Nanobody Mutants Against a SPOR Domain

The target is a SPOR domain-containing protein from Bacillaceae, and the binder is a nanobody.

Target sequence, numbered from its first residue: MESIELDKIVPIYVENVSKRAVEKMVKILEGGDQLSSHVIVEKDRTEDKYWLVAGFPEYLAYKKMNEMHKRCPKIFCVIQRYSMMYKSLCKTFC

Starting nanobody, numbered sequentially from its first residue: EVQLVESGGGLVQAGESLRLSCAASGSISHIFLTGWYRQPPGKQREGVAAIWVGGFTDYAESVKGRFAISKANAKNTVYLQMNSLRPEDTAVYYCKVEVRGRPYWGQGTQVTVSS

Computed backbone of the complex, before any changes:
């Protein structure tokens, strides 16, 4: 896992998420605790950015903490190797 | 590109209300975040209210119960209803839209609350 600046993570898809689940995660983070699951990213081949692959609810909780409380400017992420997943997601959203 | 234009700021007395508007134009599909931020005199810009993808809303603790954020999707406009204004709410208010990982900011509108 690596510490990644939150502003370098690009959420190119939207998941349906439980508002209750995200709010619970925010409360955990407000208390200074760790989330039980991880944000998974894939590093872009050419630009200094990371594509969000999995852990959208966790990412949203961190993003809310940063935007409203100026906390979590960096988060620990699992780095997935560049793959066909990236090309598929790009075609879908591009 | 995305272009944002704020309006509705002005000078009001404490206890009064204002409604800010932010009209968005350009490539505004797949909005992740729409929000209002403010920069008080001599201080750093801070978050006020936000609407997230999925319909979540957030408010700074200092404005909860007084401010309300809303969207008119047909007009591509976001609003901030500010009630029970206090002198501490004096700031330049900015709207922000985050689309495809990119933040876009308006020019800011001044809100001044006198006692």
């Amino acid at each position: 896992m690596e510490s990644i600046e939150l502003d370098k993570i690009v959420p190119i898809y939207v998941e349906n998420v439980s508002k209750r689940a995200v709010e619970k995660m925010v409360k955990i983070l407000e208390g200074g605790d760790q989330l039980s699951s991880h944000v998974i990213v894939e590093k872009d081949r050419t630009e200094d950015k990371y594509w969000l692959v999995a852990g959208f609810p966790e990412y949203l909780a961190y993003k809310k903490m940063n935007e409203m409380h100026k906390r979590c400017p960096k988060i620990f992420c699992v780095i997935q190797r560049y793959s066909m997943m990236y090309k598929s997601l790009c075609k879908t959203f591009c | 590109e995305v272009q944002l234009v704020e309006s509705g700021g002005g000078l009001v007395q404490a206890g009064e209300s204002l409604r800010l508007s932010c009209a968005a134009s350009g490539s505004i599909s797949h909005i992740f975040l729409t929000g209002w931020y403010r920069q008080p005199p001599g201080k750093q810009r801070e978050g006020v209210a936000a609407i997230w993808v999925g319909g979540f809303t957030d408010y700074a603790e200092s404005v909860k119960g007084r401010f309300a954020i809303s969207k008119a999707n047909a007009k591509n406009t976001v609003y901030l209803q500010m009630n029970s204004l206090r002198p501490e709410d004096t700031a330049v208010y900015y709207c922000k839209v985050e689309v495809r990982g990119r933040p876009y900011w308006g020019q800011g509108t001044q809100v001044t609350v006198s006692s």

The structures described here are computer models, and whether each change helps or hurts binding is likewise a computed prediction that no experiment has confirmed.

1. The first mutant changes one residue of the starting design, which serves as the first template: G101I, in CDR3. The edit is predicted to be strongly damaging, so the template stays as it is. In the template, Gly101 makes only marginal contact with the target's Val10 and Pro11, both in a loop. The model gives Ile101 no dependable position, so its new contacts cannot be read. A likely reason is size: glycine has no side chain, and a branched isoleucine needs room that this close approach to the loop may not offer.

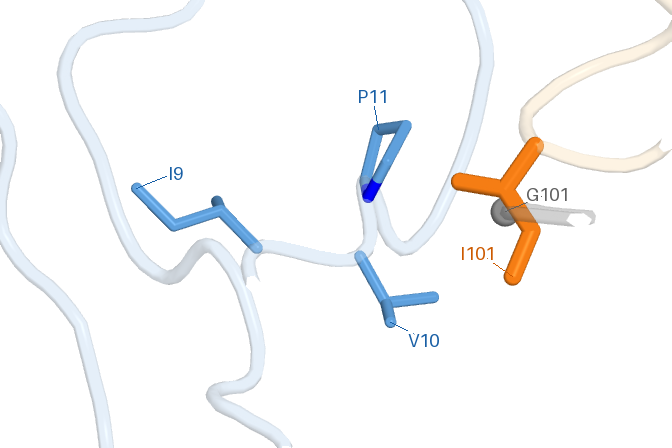
Close-up of G101I, with the old side chain in gray, the new one in orange and the target's Ile9, Val10 and Pro11 in blue. Each close-up shows one of several predicted models, with close polar atoms joined by dashes; only those that persist from model to model count as bonds in the text.

2. The next mutant carries F32D, in CDR1. This edit is predicted to be damaging, and Phe32 remains in the template. There, Phe32 lies against the target's Pro11, Phe56, Tyr59, Leu60 and Lys63, a largely nonpolar patch. Asp32 has no reliable placement in the model. Its negative charge could in principle suit Lys63, but the other neighbors offer a charged group little, which probably outweighs that attraction.

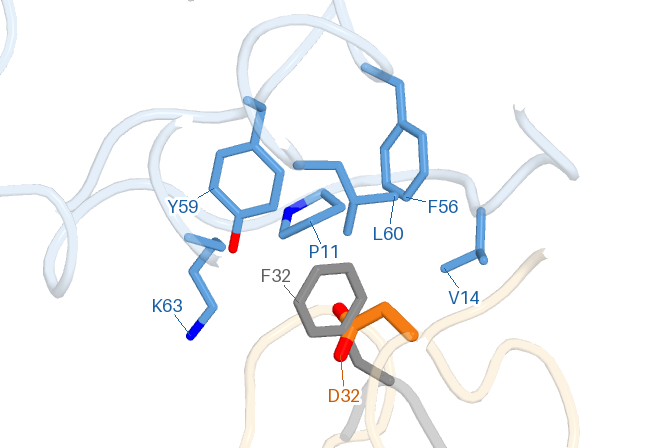
Close-up of F32D, with the target's Pro11, Val14, Phe56, Tyr59, Leu60 and Lys63.

3. Two edits come together here, L33H in CDR1 and K96N in CDR3. The pair is predicted to be strongly damaging, and the template is unchanged. Both original residues meet the target's helical Glu67: Leu33 rests against it, while Lys96 forms a salt bridge with it. Neither replacement is placed with confidence. Asparagine is neutral and cannot keep the salt bridge, which may account for part of the loss, but the two edits are not tested apart, so the blame cannot be divided.

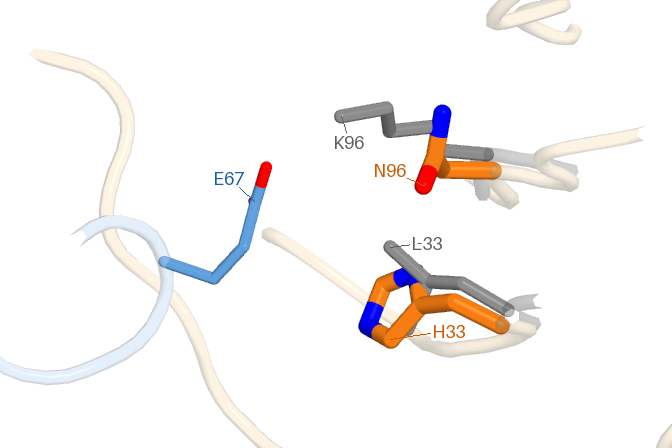
Close-up of L33H and K96N, with the target's Glu67.

4. This mutant pairs F56Y in CDR2 with G101N in CDR3. Together they are predicted to be damaging, so neither enters the template. The binder's Phe56 sits against the target's Val17, Lys19, Val22 and Leu60, where a loop meets the helices, and Gly101 grazes Val10 and Pro11. The model is unsure of both new side chains. Tyrosine keeps the aromatic ring and adds a hydroxyl, whereas asparagine puts a polar side chain where there was none. The contacts do not show which edit does the harm.

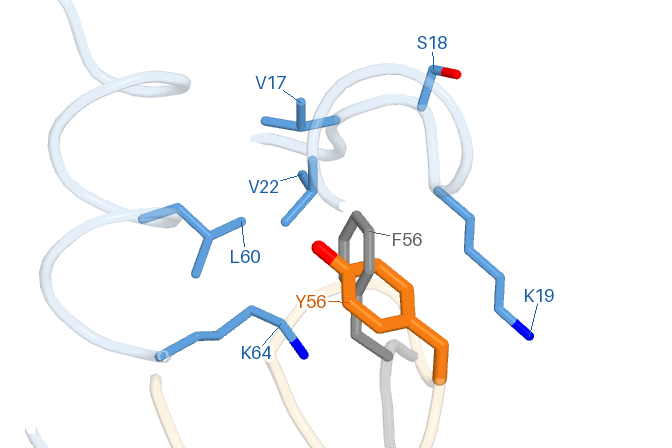
Close-up of F56Y, with the target's Val17, Ser18, Lys19, Val22, Leu60 and Lys64.

5. In CDR3, E98D is tried alone. It is predicted to be strongly damaging, and Glu98 stays. In the template, Glu98 forms a salt bridge with the target's Lys63, although it also lies near the like-charged Glu67. Asp98 has the same charge, yet the model cannot settle its position. Since aspartate is one carbon shorter, reach is the likely problem: the charge may no longer sit well for Lys63.

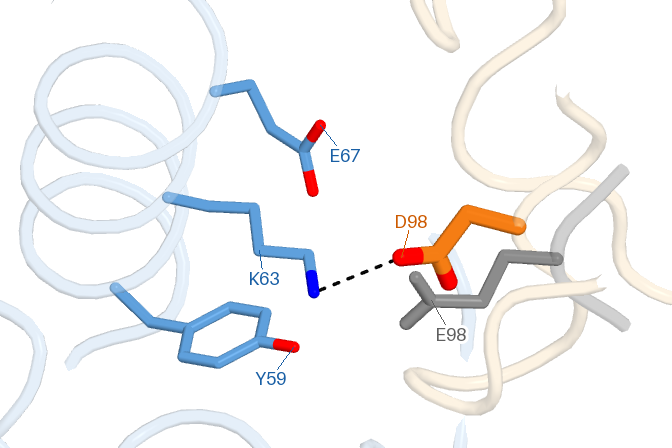
Close-up of E98D, with the target's Tyr59, Lys63 and Glu67.

6. T57E, in CDR2, is the next edit. It is predicted to be tolerated, with essentially no change, and the template keeps Thr57. The threonine only brushes the target's Lys64, and Glu57 finds no lasting contact with the target at all. A glutamate near a lysine might look like a promising salt bridge, but the model shows none. With so little contact before or after, a neutral result is unsurprising.

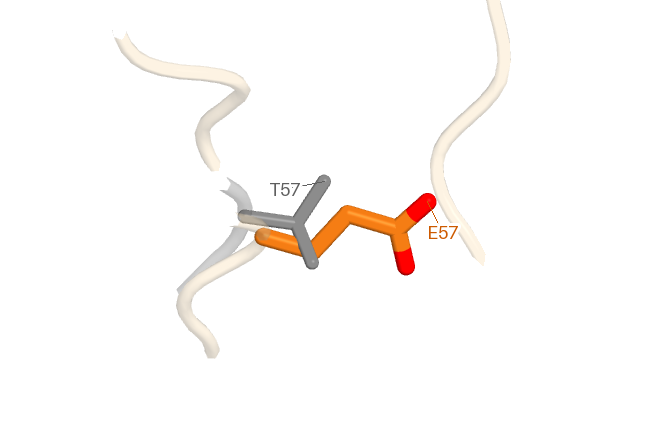
Close-up of T57E, with no target residue near enough to be drawn.

7. The same position now receives alanine, T57A. This edit is predicted to be damaging, and Thr57 again stays in the template. The original contact is the same slight touch on the target's Lys64, and Ala57 is not modelled with confidence. Threonine and glutamate are both polar and alanine is not, so a polar side chain may be preferred here. The contacts themselves are too thin to explain the drop.

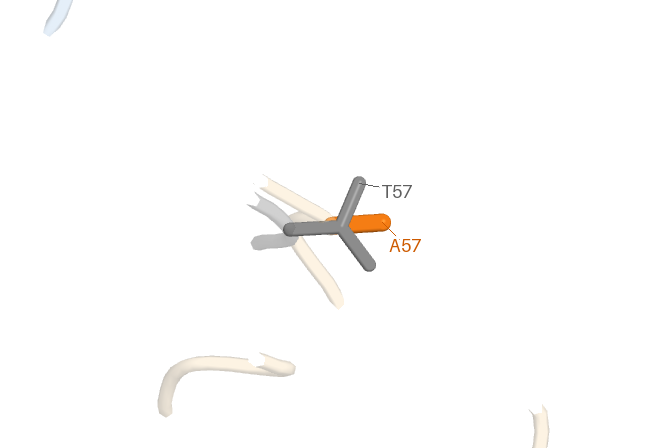
Close-up of T57A, with no target residue near enough to be drawn.

8. One residue along in CDR2, the edit is D58P. It is predicted to be strongly damaging, and Asp58 is retained. This aspartate forms a salt bridge with the target's helical Lys64 and also lies against Met68. Pro58 gets no trustworthy position. Proline has no charge to offer Lys64, so the salt bridge cannot survive, and this is the probable reason for the loss. Proline's rigid ring may add to the trouble.

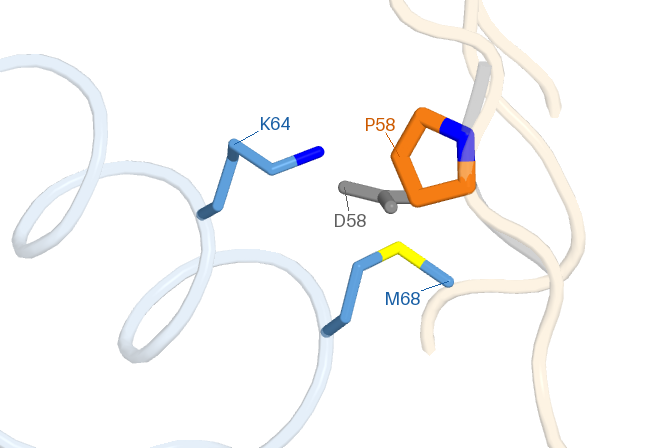
Close-up of D58P, the variant laid onto the earlier design's pose, with the target's Lys64 and Met68.

9. This mutant combines F56M in CDR2 with G101R in CDR3. The pair is predicted to be strongly damaging, and the template does not change. Phe56 of the binder covers the target's Val17, Lys19, Val22 and Leu60, while Gly101 barely reaches Val10 and Pro11. Neither new residue is confidently placed. Methionine is nonpolar but lacks an aromatic ring, and arginine is long and charged where glycine has no side chain. Either could be at fault, and this mutant does not separate them.

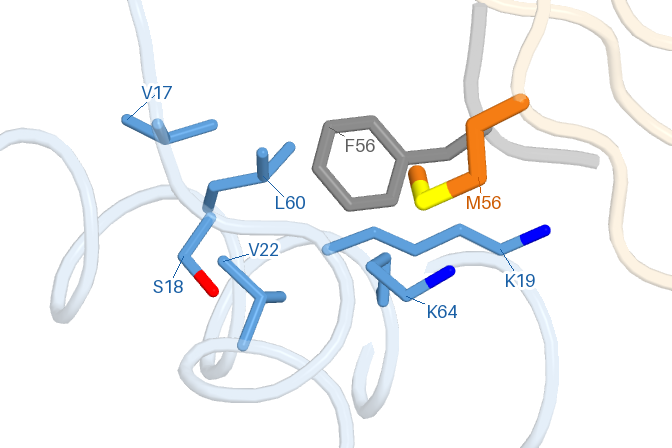
Close-up of F56M, the variant laid onto the earlier design's pose, with the target's Val17, Ser18, Lys19, Val22, Leu60 and Lys64.

10. Position 32 in CDR1 returns with F32L. The edit is predicted to be advantageous, and Leu32 is carried forward in a new template. Phe32 touches the target's Pro11, Phe56, Tyr59, Leu60 and Lys63; Leu32 instead touches Val14, Phe56 and Lys63. Nearby, the binder's Val53 gains contact with the target's Leu60 as the binder's Phe56 loses it. Leucine stays nonpolar but is smaller, which may let it fit this patch better. The contacts are rearranged rather than plainly increased, so they explain the gain only in part.

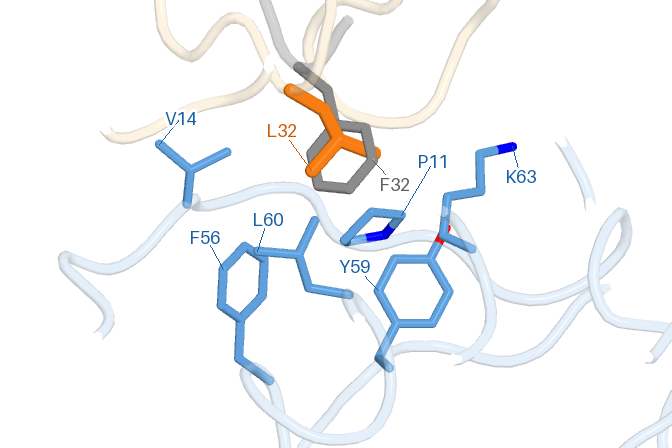
Close-up of F32L, with the target's Pro11, Val14, Phe56, Tyr59, Leu60 and Lys63.

11. The new leucine is then replaced by arginine, L32R. This is predicted to be strongly damaging, and Leu32 stays. It sits against the target's Val14, Phe56 and Lys63, and the model finds no convincing place for Arg32. Arginine brings a positive charge toward Lys63, which is also positive, and toward two nonpolar neighbors. Repulsion and poor polarity match are the likely reasons.

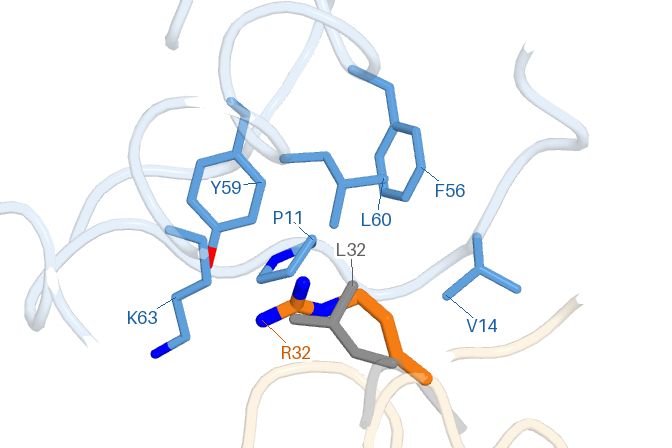
Close-up of L32R, the variant laid onto the earlier design's pose, with the target's Pro11, Val14, Phe56, Tyr59, Leu60 and Lys63.

12. D58T takes the CDR2 aspartate to threonine. The edit is predicted to be strongly damaging, and the template holds on to Asp58. As before, Asp58 pairs with the target's Lys64 and rests against Met68, while Thr58 has no clear position. Threonine is polar but uncharged, so it cannot form the salt bridge. Polarity alone does not seem to be enough here.

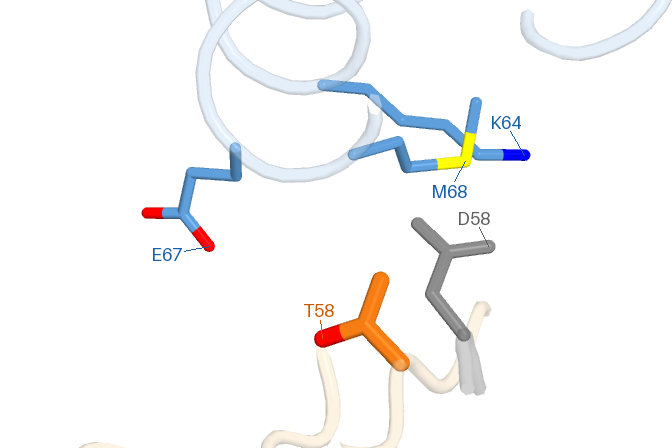
Close-up of D58T, with the target's Lys64, Glu67 and Met68.

13. Two CDR2 edits, G55W and D58S, are made together. The pair is predicted to be strongly damaging, and both are left out of the template. Gly55 has no lasting contact with the target, whereas Asp58 holds the salt bridge with Lys64 and touches Met68. Neither Trp55 nor Ser58 is placed reliably. Serine, like threonine, lacks the charge that Lys64 needs, so D58S is the natural suspect, though the bulky tryptophan cannot be cleared on this evidence.

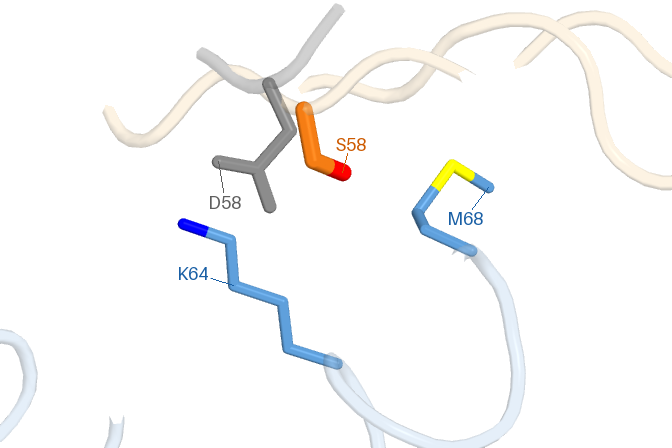
Close-up of D58S, with the target's Lys64 and Met68.

14. F56T, again in CDR2, is tested alone. It is predicted to be strongly damaging, and Phe56 remains. In the current template this phenylalanine covers the target's Val17, Lys19 and Val22. Thr56 cannot be positioned with confidence. Threonine is much smaller and has no ring, so it probably leaves much of that surface uncovered.

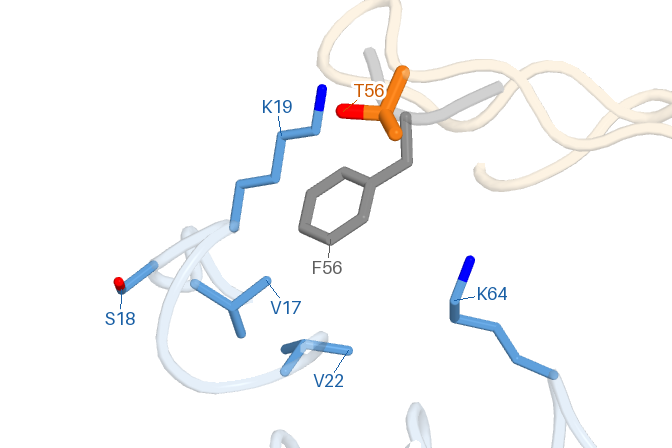
Close-up of F56T, the variant laid onto the earlier design's pose, with the target's Val17, Ser18, Lys19, Val22 and Lys64.

15. L32R comes back, now alongside R100N in CDR3. The combination is predicted to be strongly damaging, and the template is untouched. Leu32 meets the target's Val14, Phe56 and Lys63, and Arg100 makes slight contact with Pro11 and Ile12. Both replacements are poorly defined in the model. L32R is already strongly damaging alone, and removing a positive charge at position 100 does not rescue it. What R100N would do by itself stays unknown.

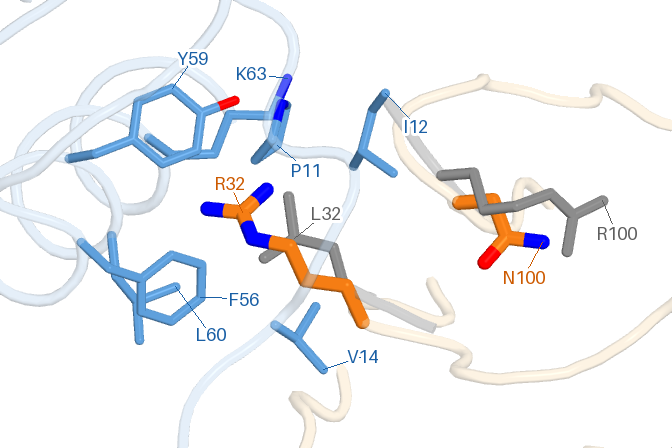
Close-up of L32R and R100N, the variant laid onto the earlier design's pose, with the target's Pro11, Ile12, Val14, Phe56, Tyr59, Leu60 and Lys63.

16. Two aromatic residues of CDR2 change together, W52Y and F56Y. The pair is predicted to be advantageous, and both tyrosines join Leu32 in the template. Trp52 touches the target's Leu60, Lys63, Lys64 and Glu67; Tyr52 keeps only Leu60 and Lys64. Tyr56 still covers Val17, Lys19 and Val22, adds Ser18, and its side chain hydrogen-bonds to the backbone of Val17, Ser18 and Lys19. Elsewhere, Leu32 gains Tyr59, Leu33 gains Lys63 and Tyr37 gains Met68, while the binder's Lys96 is no longer crowded by Lys63. The new hydrogen bonds are a plausible source of the gain, but the edits are not separated. F56Y fared badly beside G101N in an earlier template, so its value may depend on its company.

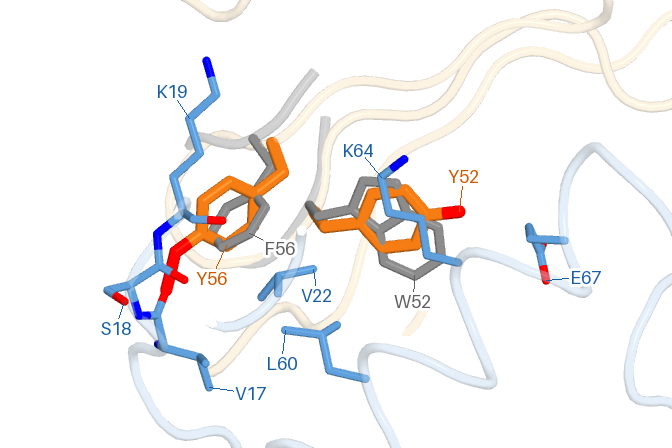
Close-up of F56Y and W52Y, with the target's Val17, Ser18, Lys19, Val22, Leu60, Lys64 and Glu67.

17. L32D and D58S are combined next. The pair is predicted to be strongly damaging, and neither is kept. Leu32 now touches the target's Val14, Phe56, Tyr59 and Lys63. Asp58 has its salt bridge with Lys64, a hydrogen bond to His69, and contact with Met68. Neither new side chain is placed with any certainty. The mutant puts a charge into a mostly nonpolar patch and removes one from beside a lysine, and both changes may contribute.

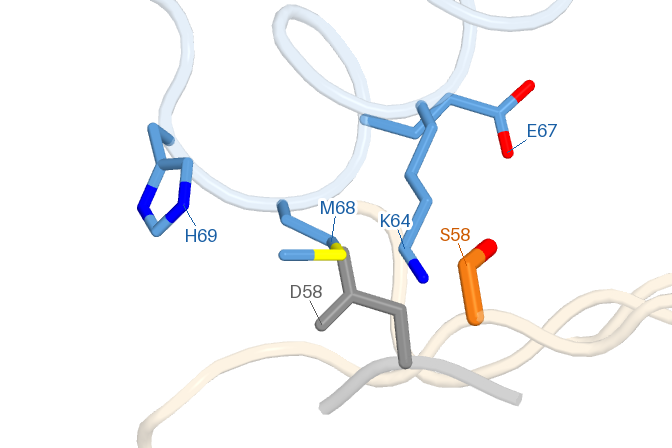
Close-up of D58S, with the target's Lys64, Glu67, Met68 and His69.

18. This mutant joins G55W and T57E, both in CDR2. The pair is predicted to be tolerated, with no real change, and the template stays put. Gly55 has no steady contact, while Trp55 now lies against the target's Val17 and Lys19. Glu57, like Thr57, only skims Lys64. The added tryptophan contact brings no predicted gain, and the contacts do not say why. The result does make G55W a less likely culprit in its earlier pairing with D58S, although the template has changed since then.

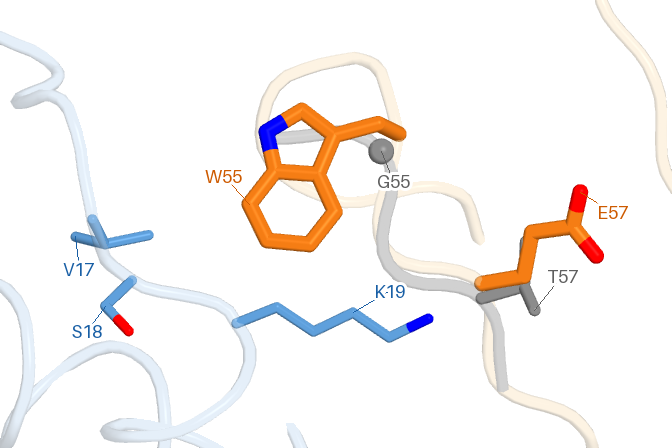
Close-up of G55W and T57E, with the target's Val17, Ser18 and Lys19.

The overall best design is the mutant from paragraph 16, which differs from the starting nanobody by F32L, W52Y and F56Y. It is predicted to be a large improvement on that start, and its modelled interface deserves moderate confidence.

Final nanobody sequence: EVQLVESGGGLVQAGESLRLSCAASGSISHILLTGWYRQPPGKQREGVAAIYVGGYTDYAESVKGRFAISKANAKNTVYLQMNSLRPEDTAVYYCKVEVRGRPYWGQGTQVTVSS

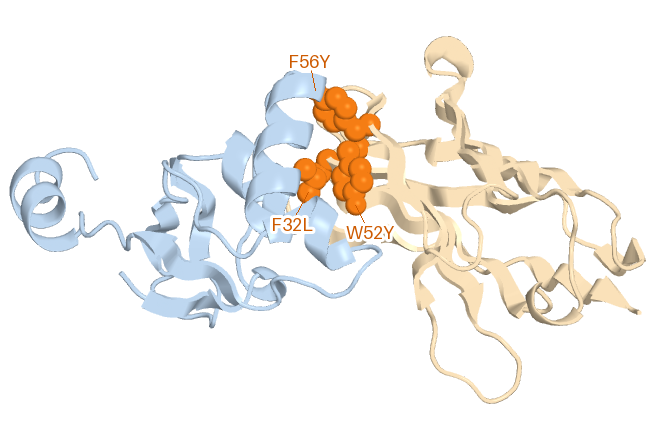
The whole final complex, with the target in pale blue, the binder in pale orange and the side chains that differ from the start as orange spheres.

What does this target want from a binder? The predictions favor a nonpolar side chain at position 32, against the target's Val14, Phe56, Tyr59 and Lys63. Leucine does better than phenylalanine, and a charge of either sign is best avoided. At position 56, they favor an aromatic ring over Val17, Lys19 and Val22. Threonine fails alone and methionine fails beside G101R. Tyrosine can add hydrogen bonds to the loop backbone, but its success came together with W52Y, so neither tyrosine has earned separate credit.

Charge matters most clearly at position 58, where aspartate pairs with Lys64. Proline and threonine each fail alone, and serine fails in both of its pairings. At position 98, glutamate pairs with Lys63, and the shorter aspartate is no substitute. Lys96 pairs with Glu67, and Leu33 lies beside it; it seems prudent to keep both, although they were only changed together.

Position 101 is best left as glycine, close to the target's Pro11. Isoleucine fails there alone, while asparagine and arginine fail only in company, so the case against them is weaker. Position 57 accepts threonine or glutamate but not alanine, and it offers little contact to build on. The broad lesson is to match the target's lysines with well-placed acids, cover its nonpolar patches with side chains of suitable size, and not expect every added contact to improve predicted binding.